Nanobody variants against Helicobacter uridine diphosphate glucose pyrophosphatase

The target was uridine diphosphate glucose pyrophosphatase from Helicobacter, an enzyme that cleaves a nucleotide sugar. The binding site consisted mostly of loops and strands, with hydrophobic patches set among charged residues.

Target sequence: MPKIAYNNIQVIDCPNSLYFKPKRILYEEEGVAKSWDMVRVHDSVAILLYHVEKQSFVLVKQFRPPVFVSACLYGGQTHDGYTYELCAGIVDKTHKSVEEIACEEVLEECGYEVTPSMLEKIGVFYSTTGISGSKQTMFFVSITQEHYRHKGGGVGIENIELIYLPLAEAEGFIQDEQKCKSIGLGYALTWFQNHGKDRHA

Starting nanobody (VHH) sequence: QLQLVESGGGLVQAGGSLRLSCTASGSTIGMGWFRQGPGKEREFVASIGTSDGSTEYADSVKGRFTISRDNAKNTLYLQMNSLKSEDTAVYYCAALTPSSYLGSYVHWGKGTRVTVSS

Predicted starting complex, target first:
């Protein structure tokens, strides 16, 4: 049986979301009154993991209902709704640095214990600039089997599959349009090929 | 699994007050109260953000209800003042868990009944 009961998926109105906080911005530009609708979401971290001994990136694969709905129900395409993404999480704790949050996500999602000093900052980027304006801090980390603690998969009701993508296959993976990838994953892999490959491969 | 346990419901006369509580068994990124009156769909009442403390209220309860949270006890409160018969409903605690980036898993409590007698 498939993991997702596709025939049971329903789309309903959500006028007051706990997660998505719709707002209307009123402002003036060159004397003209303007308005812009936004959705407030949390800032985030994302982490590209490279396992030196396996010569592979550690990616996450999971079902994203909005991808399924947009591609299949609205778009008429055949798609299973699964995506390939970086290990990632929201910045939701006022007492922790973005580095500490990133390390927690690596442990929870991917099963590797890392420390803030091991992280290399790739950059800070803004996601969905016309909708949320949220900020994502992107990190890179090299790991070995010494850092392994468990099989990952996320916490609670999360169902995240780990994918080990060999370095040798990364260029083809970036170009393979049959693989639904996040923009962040595409950038991080390209960054590694240009800036990280010689230092960590 | 996140567990949400509500308490504080009961029978109260119009104009009276009640305080609802909801204790969460784990971390959340946002919490709120919803209610479902007889023969009606579940509707939003109020929410509070975990990190920034920002609050939102349905128009029907603004000025009468106050949402708050005790982070040390991991407990959400709803202070309901100036209660009206139309506030009669089962009140549900709802919470989002910290999860994968842009994930939106909502957890619901079993509810606590509030009856406002006229």
């Amino acid at each position: 049986m498939p993991k997702i009961a596709y025939n049971n998926i329903q789309v309903i109105d959500c006028p007051n979301s706990l997660y998505f906080k719709p707002k209307r911005i009123l402002y003036e530009e060159e004397g003209v009154a303007k308005s812009w609708d936004m959705v407030r979401v949390h800032d985030s971290v994302a982490i590209l993991l490279y396992h030196v001994e396996k010569q592979s990136f550690v990616l996450v694969k999971q079902f994203r209902p909005p991808v399924f709905v947009s591609a299949c129900l609205y778009g008429g395409q055949t798609h299973d709704g699964y995506t390939y993404e970086l290990c990632a999480g929201i910045v939701d704790k006022t007492h922790k640095s973005v580095e500490e949050i990133a390390c927690e996500e690596v442990l929870e999602e991917c099963g590797y214990e890392v420390t803030p000093s091991m992280l290399e900052k790739i950059g800070v980027f803004y996601s969905t600039t016309g909708i949320s304006g949220s900020k994502q801090t992107m990190f890179f980390v090299s790991i070995t089997q010494e850092h392994y603690r468990h099989k990952g998969g996320g916490v609670g009701i999360e169902n995240i599959e780990l994918i080990y993508l060999p370095l040798a296959e990364a260029e083809g993976f970036i170009q393979d349009e049959q693989k639904c990838k996040s923009i962040g994953l595409g950038y991080a892999l390209t960054w590694f090929q240009n800036h990280g490959k010689d230092r960590h491969a | 699994q996140l567990q949400l346990v509500e308490s504080g419901g009961g029978l109260v006369q119009a104009g009276g007050s009640l305080r609802l509580s909801c204790t969460a068994s784990g971390s959340t990124i946002g919490m709120g109260w919803f209610r479902q009156g007889p023969g009606k769909e579940r509707e939003f009442v109020a929410s509070i953000g975990t990190s920034d403390g920002s609050t939102e209220y349905a128009d029907s309860v603004k000025g009468r209800f106050t949402i708050s949270r005790d982070n040390a006890k991991n407990t959400l409160y709803l202070q309901m003042n100036s209660l009206k018969s139309e506030d009669t409903a089962v009140y549900y605690c709802a919470a989002l868990t910290p999860s994968s980036y842009l994930g939106s898993y909502v957890h619901w409590g079993k509810g606590t009944r509030v009856t406002v007698s006229s």

At the start, the nanobody's framework and binding loops (CDRs) met the target loop from N16 to K21, while CDR3 also reached target Q62, R64, A88, I157 and E158. Residues are numbered sequentially along each chain, without an antibody scheme. All complexes were modeled, and every binding outcome was predicted from them rather than measured. Each trial mutated the running best nanobody, initially the starting design.

Trial 1. Y101->D replaced a CDR3 tyrosine that rested against target S44 and A88 and hydrogen bonded through its backbone to R64. Computed binding went down, and the mutation was dropped. The variant could not be placed reliably, but a short, charged aspartate was probably a poor substitute for the ring's packing surface.

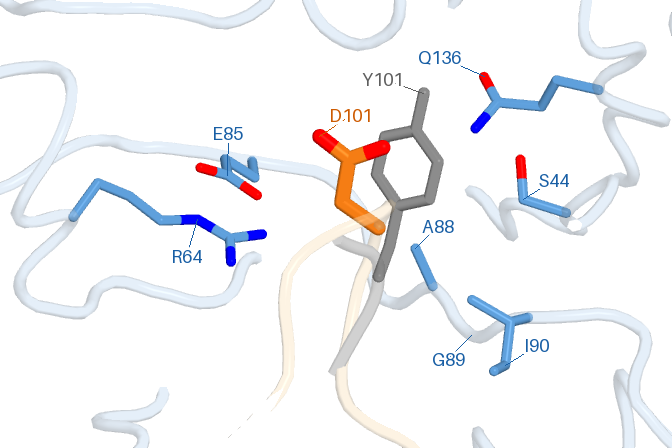
Y101->D near target S44, R64 and A88, with the old side chain gray, the new one orange and target residues blue. Only one of the repeated predictions is pictured each time, with dashes for its possible hydrogen bonds; the text follows the consensus of the predictions, so the two can differ.

Trial 2. G103->Y put a ring on a CDR3 glycine that grazed target Y19 and R64. The variant was inferior by the score and was set aside. Its pose was uncertain; the loop may have needed glycine's small size or backbone freedom.

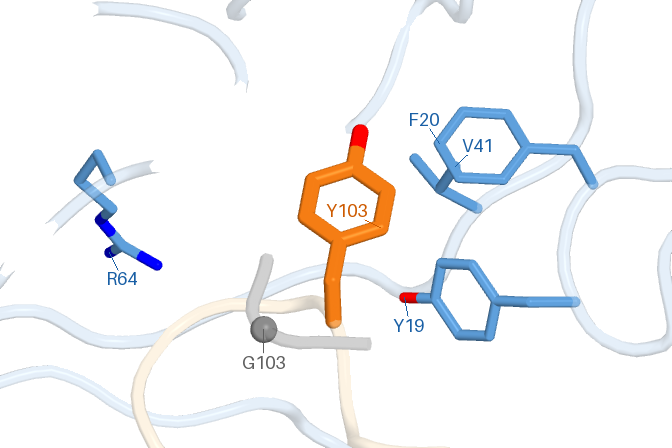
G103->Y with target Y19, F20, V41 and R64.

Trial 3. S47->V, at the edge of CDR2, changed a serine that hydrogen bonded to target K21. It was expected to hurt binding, so serine stayed. No dependable pose emerged, but valine has no hydroxyl to offer the lysine, a plausible cost.

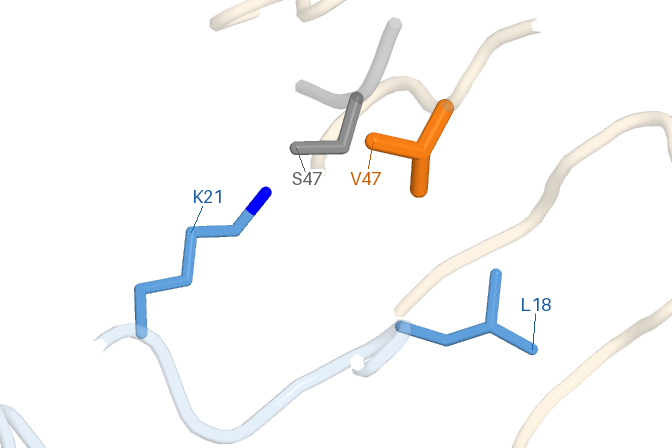
S47->V beside target L18 and K21.

Trial 4. I29->H altered a CDR1 residue lying against target Y19, I90 and D92. Computed binding was about level, and the running best was retained. Histidine's contacts could not be established, though the result suggested that isoleucine was not essential here.

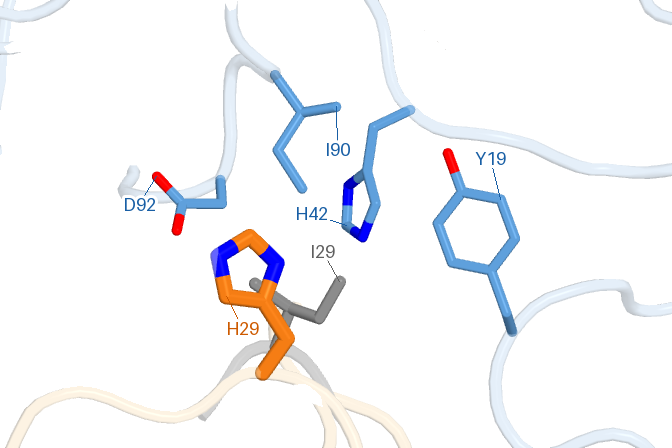
I29->H with target Y19, H42, I90 and D92.

Trial 5. A94->W enlarged a residue at the base of CDR3 that only brushed target L18. Computed binding fell, and alanine was kept. The model gave no trustworthy placement; tryptophan may have crowded the foot of the loop.

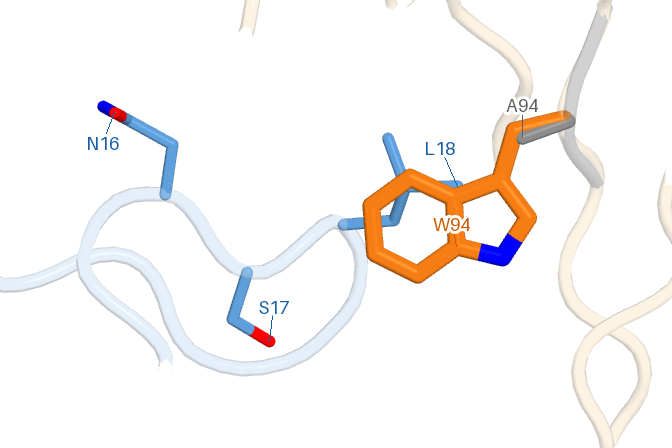
A94->W, laid onto the earlier design's pose, with target N16, S17 and L18.

Trial 6. P98->H replaced a CDR3 proline that had no consistent target contact. The score was essentially unchanged, and proline stayed. Histidine hydrogen bonded to target E105, and binder S51 to the backbone of target D92. These bonds may only have repaid the cost of displacing water.

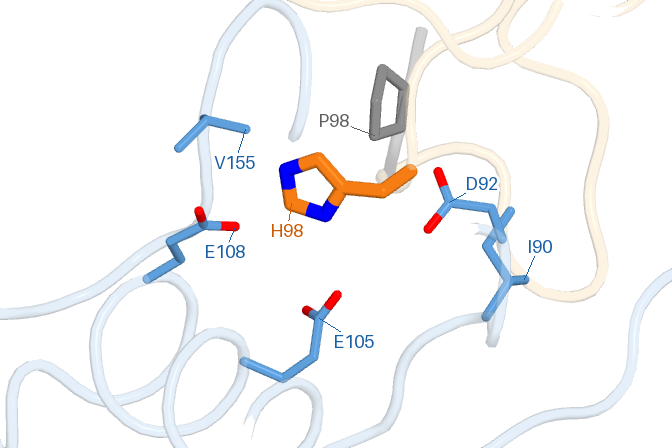
P98->H with target I90, D92 and E105.

Trial 7. S47->I exchanged the serine bonded to target K21 for a larger hydrophobic residue. This variant was inferior by the score and was discarded. Its geometry remained unclear, but together with valine it suggested a preference for a small polar side chain here.

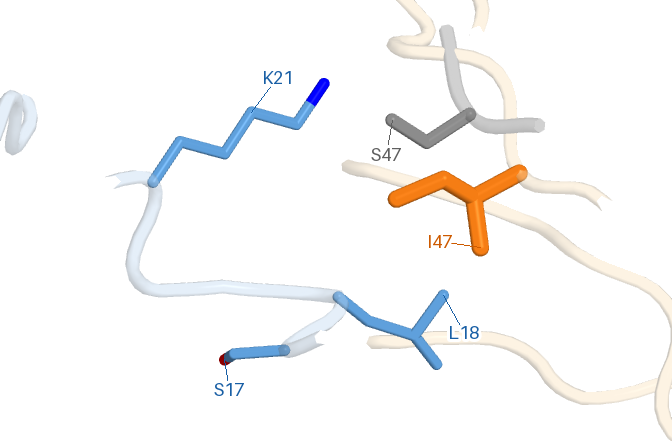
S47->I near target S17, L18 and K21.

Trial 8. A95->L lengthened a side chain early in CDR3 that had marginal contact with target L18. The mutation was expected to hurt and was not kept. Without a reliable pose, lack of room at the loop's base was only a possible explanation.

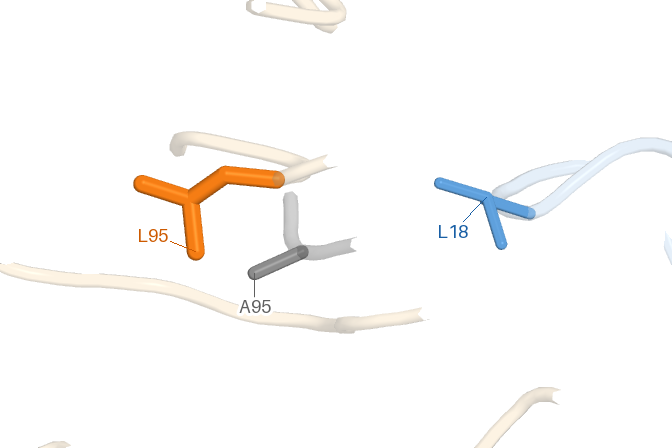
A95->L beside target L18.

Trial 9. G49->I added a branched side chain at a CDR2 position with no lasting target contact. Computed binding went up sharply, making this the running best. Isoleucine packed against target Y19 and K21, probably filling space beside the ring and the lysine's hydrocarbon stem. Binder Q1 and P98 gained packing with target I157 and I90, respectively, and binder E56 traded its salt bridge with K23 for a hydrogen bond to N16. Binder I29 lost contact with target I90, and binder S100 its bond to Q62.

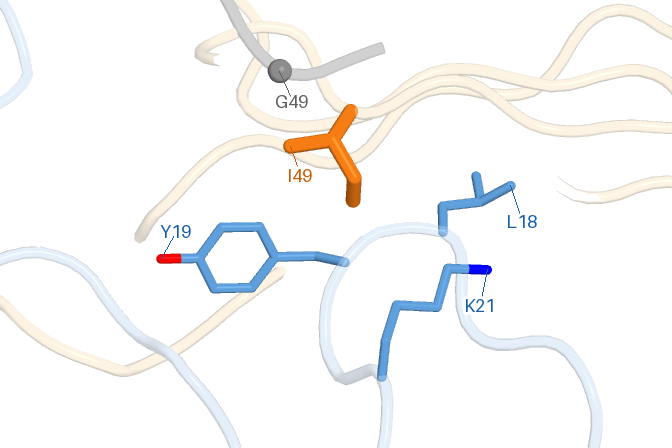
G49->I with target L18, Y19 and K21.

Trial 10. V106->L changed a residue late in CDR3 that made no regular contact with the target. The variant was far superior by the score and became the running best. Leucine only skimmed target L18, while the backbone bond from binder Y101 to target R64, seen at the start, reappeared. These contacts hardly explained so large a gain; leucine may have steadied the loop.

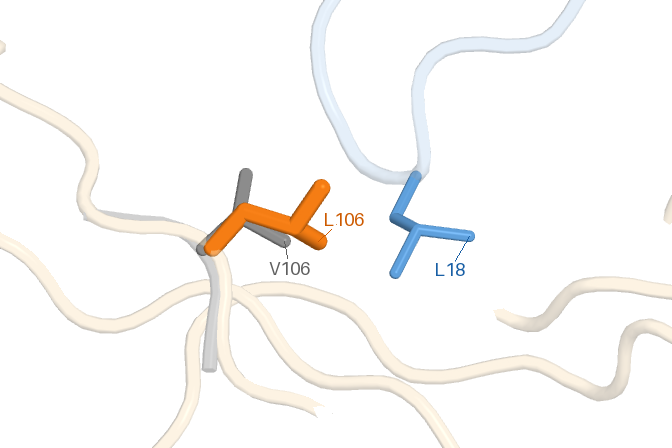
V106->L beside target L18.

Trial 11. I29->L and S100->R were made together. Binder I29 then lay against target Y19 and H42, while S100 in CDR3 hydrogen bonded to target E109, to the A88 backbone and, through its own backbone, to E158. Computed binding went up, and both mutations were carried forward. Leucine kept the Y19 contact, though binder I49 lost its packing there. Arginine formed salt bridges with target E85 and E109, packed against V60, E109 and I160, bonded to Q62 and the L86 backbone, and retained the E158 bond. Pairing with two carboxylates plausibly outweighed repulsion from nearby target R64, but neither mutation was tested alone.

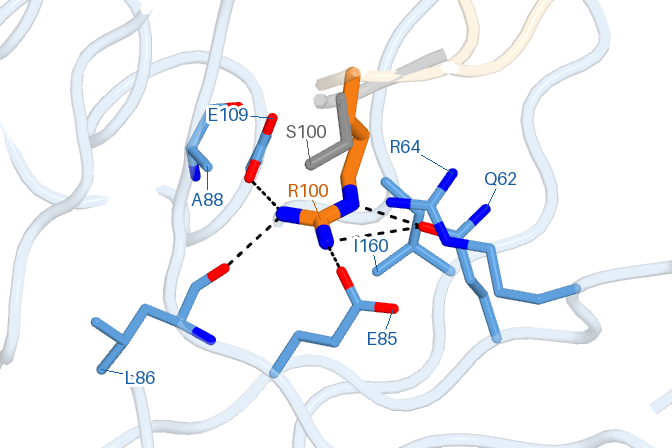
S100->R among target Q62, R64, E85, E109 and I160.

Trial 12. E56->H and P98->M changed a glutamate just past CDR2, bonded to target N16 and K21, and the proline resting on target I90. The pair was expected to hurt and was dropped. Methionine still met I90, but histidine merely leaned on K21. Binder F34 lost its packing with target L18, and binder S47 and S99 their bonds to K21 and R64, respectively. Losing the salt bridge and hydrogen bond at K21 may have contributed.

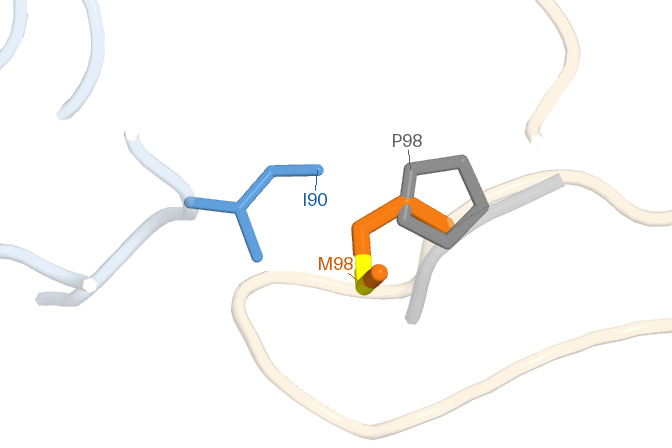
P98->M beside target I90.

Trial 13. A95->W and H107->M altered both ends of CDR3, where alanine grazed target L18 and histidine lay against target I157. Computed binding went down steeply, and neither was kept. Both contacts persisted, but the same F34, S47 and S99 interactions vanished as in trial 12, despite new contacts from binder I49 to L18 and S99 to E158. Bulk at position 95 may have shifted the interface, consistent with trial 8, although methionine could have shared the blame.

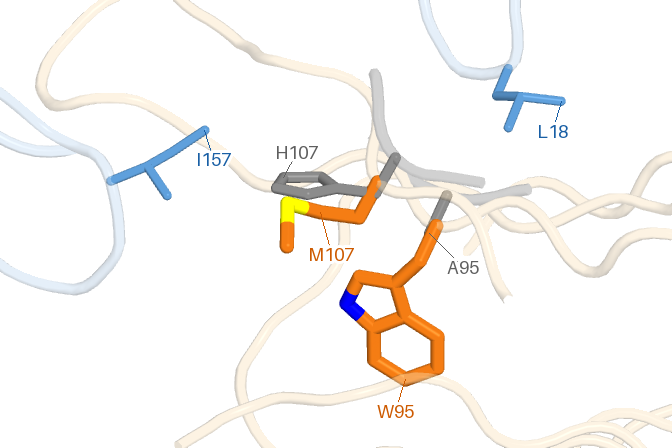
A95->W and H107->M with target L18 and I157.

Trial 14. L96->M and Y105->N replaced a CDR3 leucine touching target L18 and Y19 and a tyrosine covering target I157 and E158. The result was far inferior by the score, so the running best stood. Methionine kept both partners, while asparagine reached only I157. Binder S99 lost its bonds to target Q62 and R64, and R100 its packing with V60, though some packing formed elsewhere. Removing the ring may have loosened CDR3, but the two effects could not be separated.

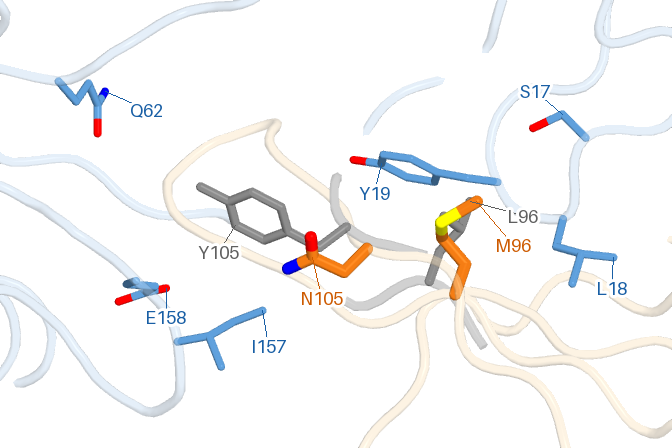
L96->M and Y105->N with target L18, Y19, I157 and E158.

Trial 15. L96->F and Y101->L changed the leucine on target L18 and Y19 and the tyrosine that touched target S44 and bonded to R64 and S127. Computed binding declined, and the pair was set aside. Phenylalanine met target Y19 and F20, and the new leucine met A88 and G89. Additional packing by binder L29, I49 and L102 apparently did not make up for the lost L18 contact and hydrogen bonds.

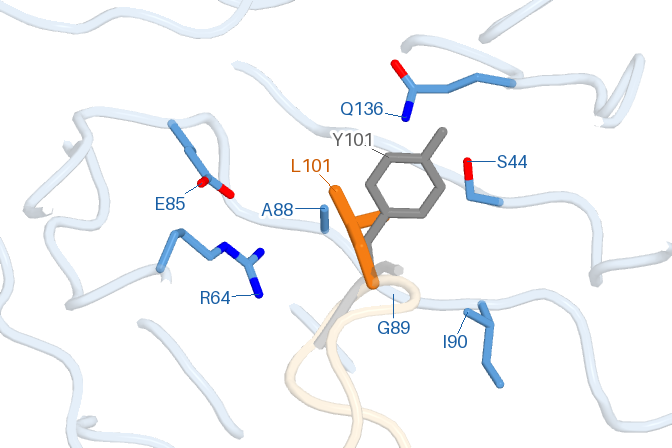
Y101->L with target S44, R64, A88 and G89.

Trial 16. I49->Q and R100->L replaced the isoleucine, by then only lightly touching target L18, Y19 and K21, and the arginine paired with target E85 and E109. They were expected to hurt greatly and were not kept. Glutamine bonded to the Y19 backbone. Leucine packed against target V60, E85 and A88 and kept the E158 backbone bond, but both salt bridges disappeared, as did binder Y101's bonds to R64 and S127. Unpaired carboxylates were a likely cost, though glutamine's share was unknown.

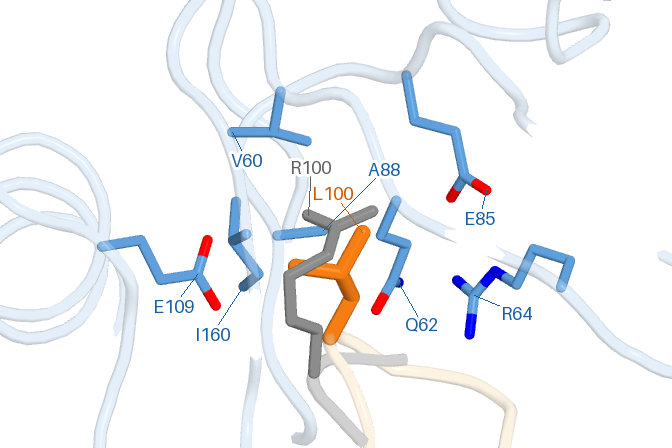
R100->L among target V60, E85, A88 and E109.

The best design overall came from trial 11 and carried I29->L, G49->I, S100->R and V106->L. Its computed binding was far above that of the start, and its interface was modeled with confidence.

Final sequence: QLQLVESGGGLVQAGGSLRLSCTASGSTLGMGWFRQGPGKEREFVASIITSDGSTEYADSVKGRFTISRDNAKNTLYLQMNSLKSEDTAVYYCAALTPSRYLGSYLHWGKGTRVTVSS

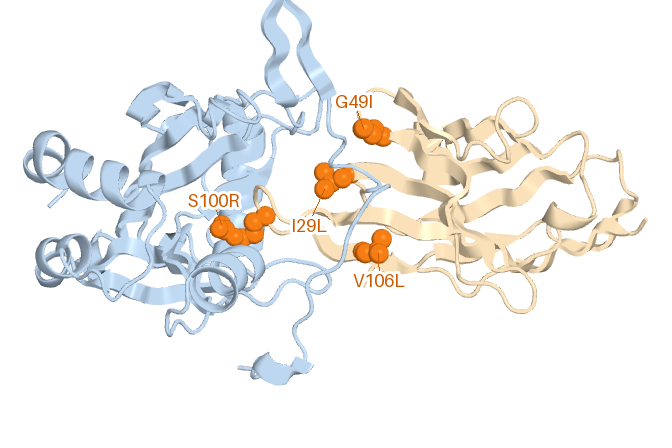
The final complex, with the target pale blue, the binder pale orange and side chains that differ from the start as orange spheres.

The predictions favored a binder that combined hydrophobic packing on target L18 and Y19 with well-matched charges. Binder L29, F34 and L96 supplied that packing, S47 and E56 gave target K21 polar and acidic partners, and D52 paired with target R40. In CDR3, the favored design had a long, positive side chain at 100 for target E85 and E109, tyrosine at 101 for packing and hydrogen bonding, and an aromatic ring at 105 over target I157 and E158, although the evidence for 100 and 105 came from paired mutations. Isoleucine at 49 and leucine at 106 gave the largest predicted gains despite little direct contact in the final model.

The predictions disfavored bulk at binder positions 94, 95 and 103, branched hydrophobic residues at 47, and aspartate at 101. Paired mutations that gave up salt bridges or hydrogen bonds at 56, 100 or 101 also fared worse, even when they added packing elsewhere.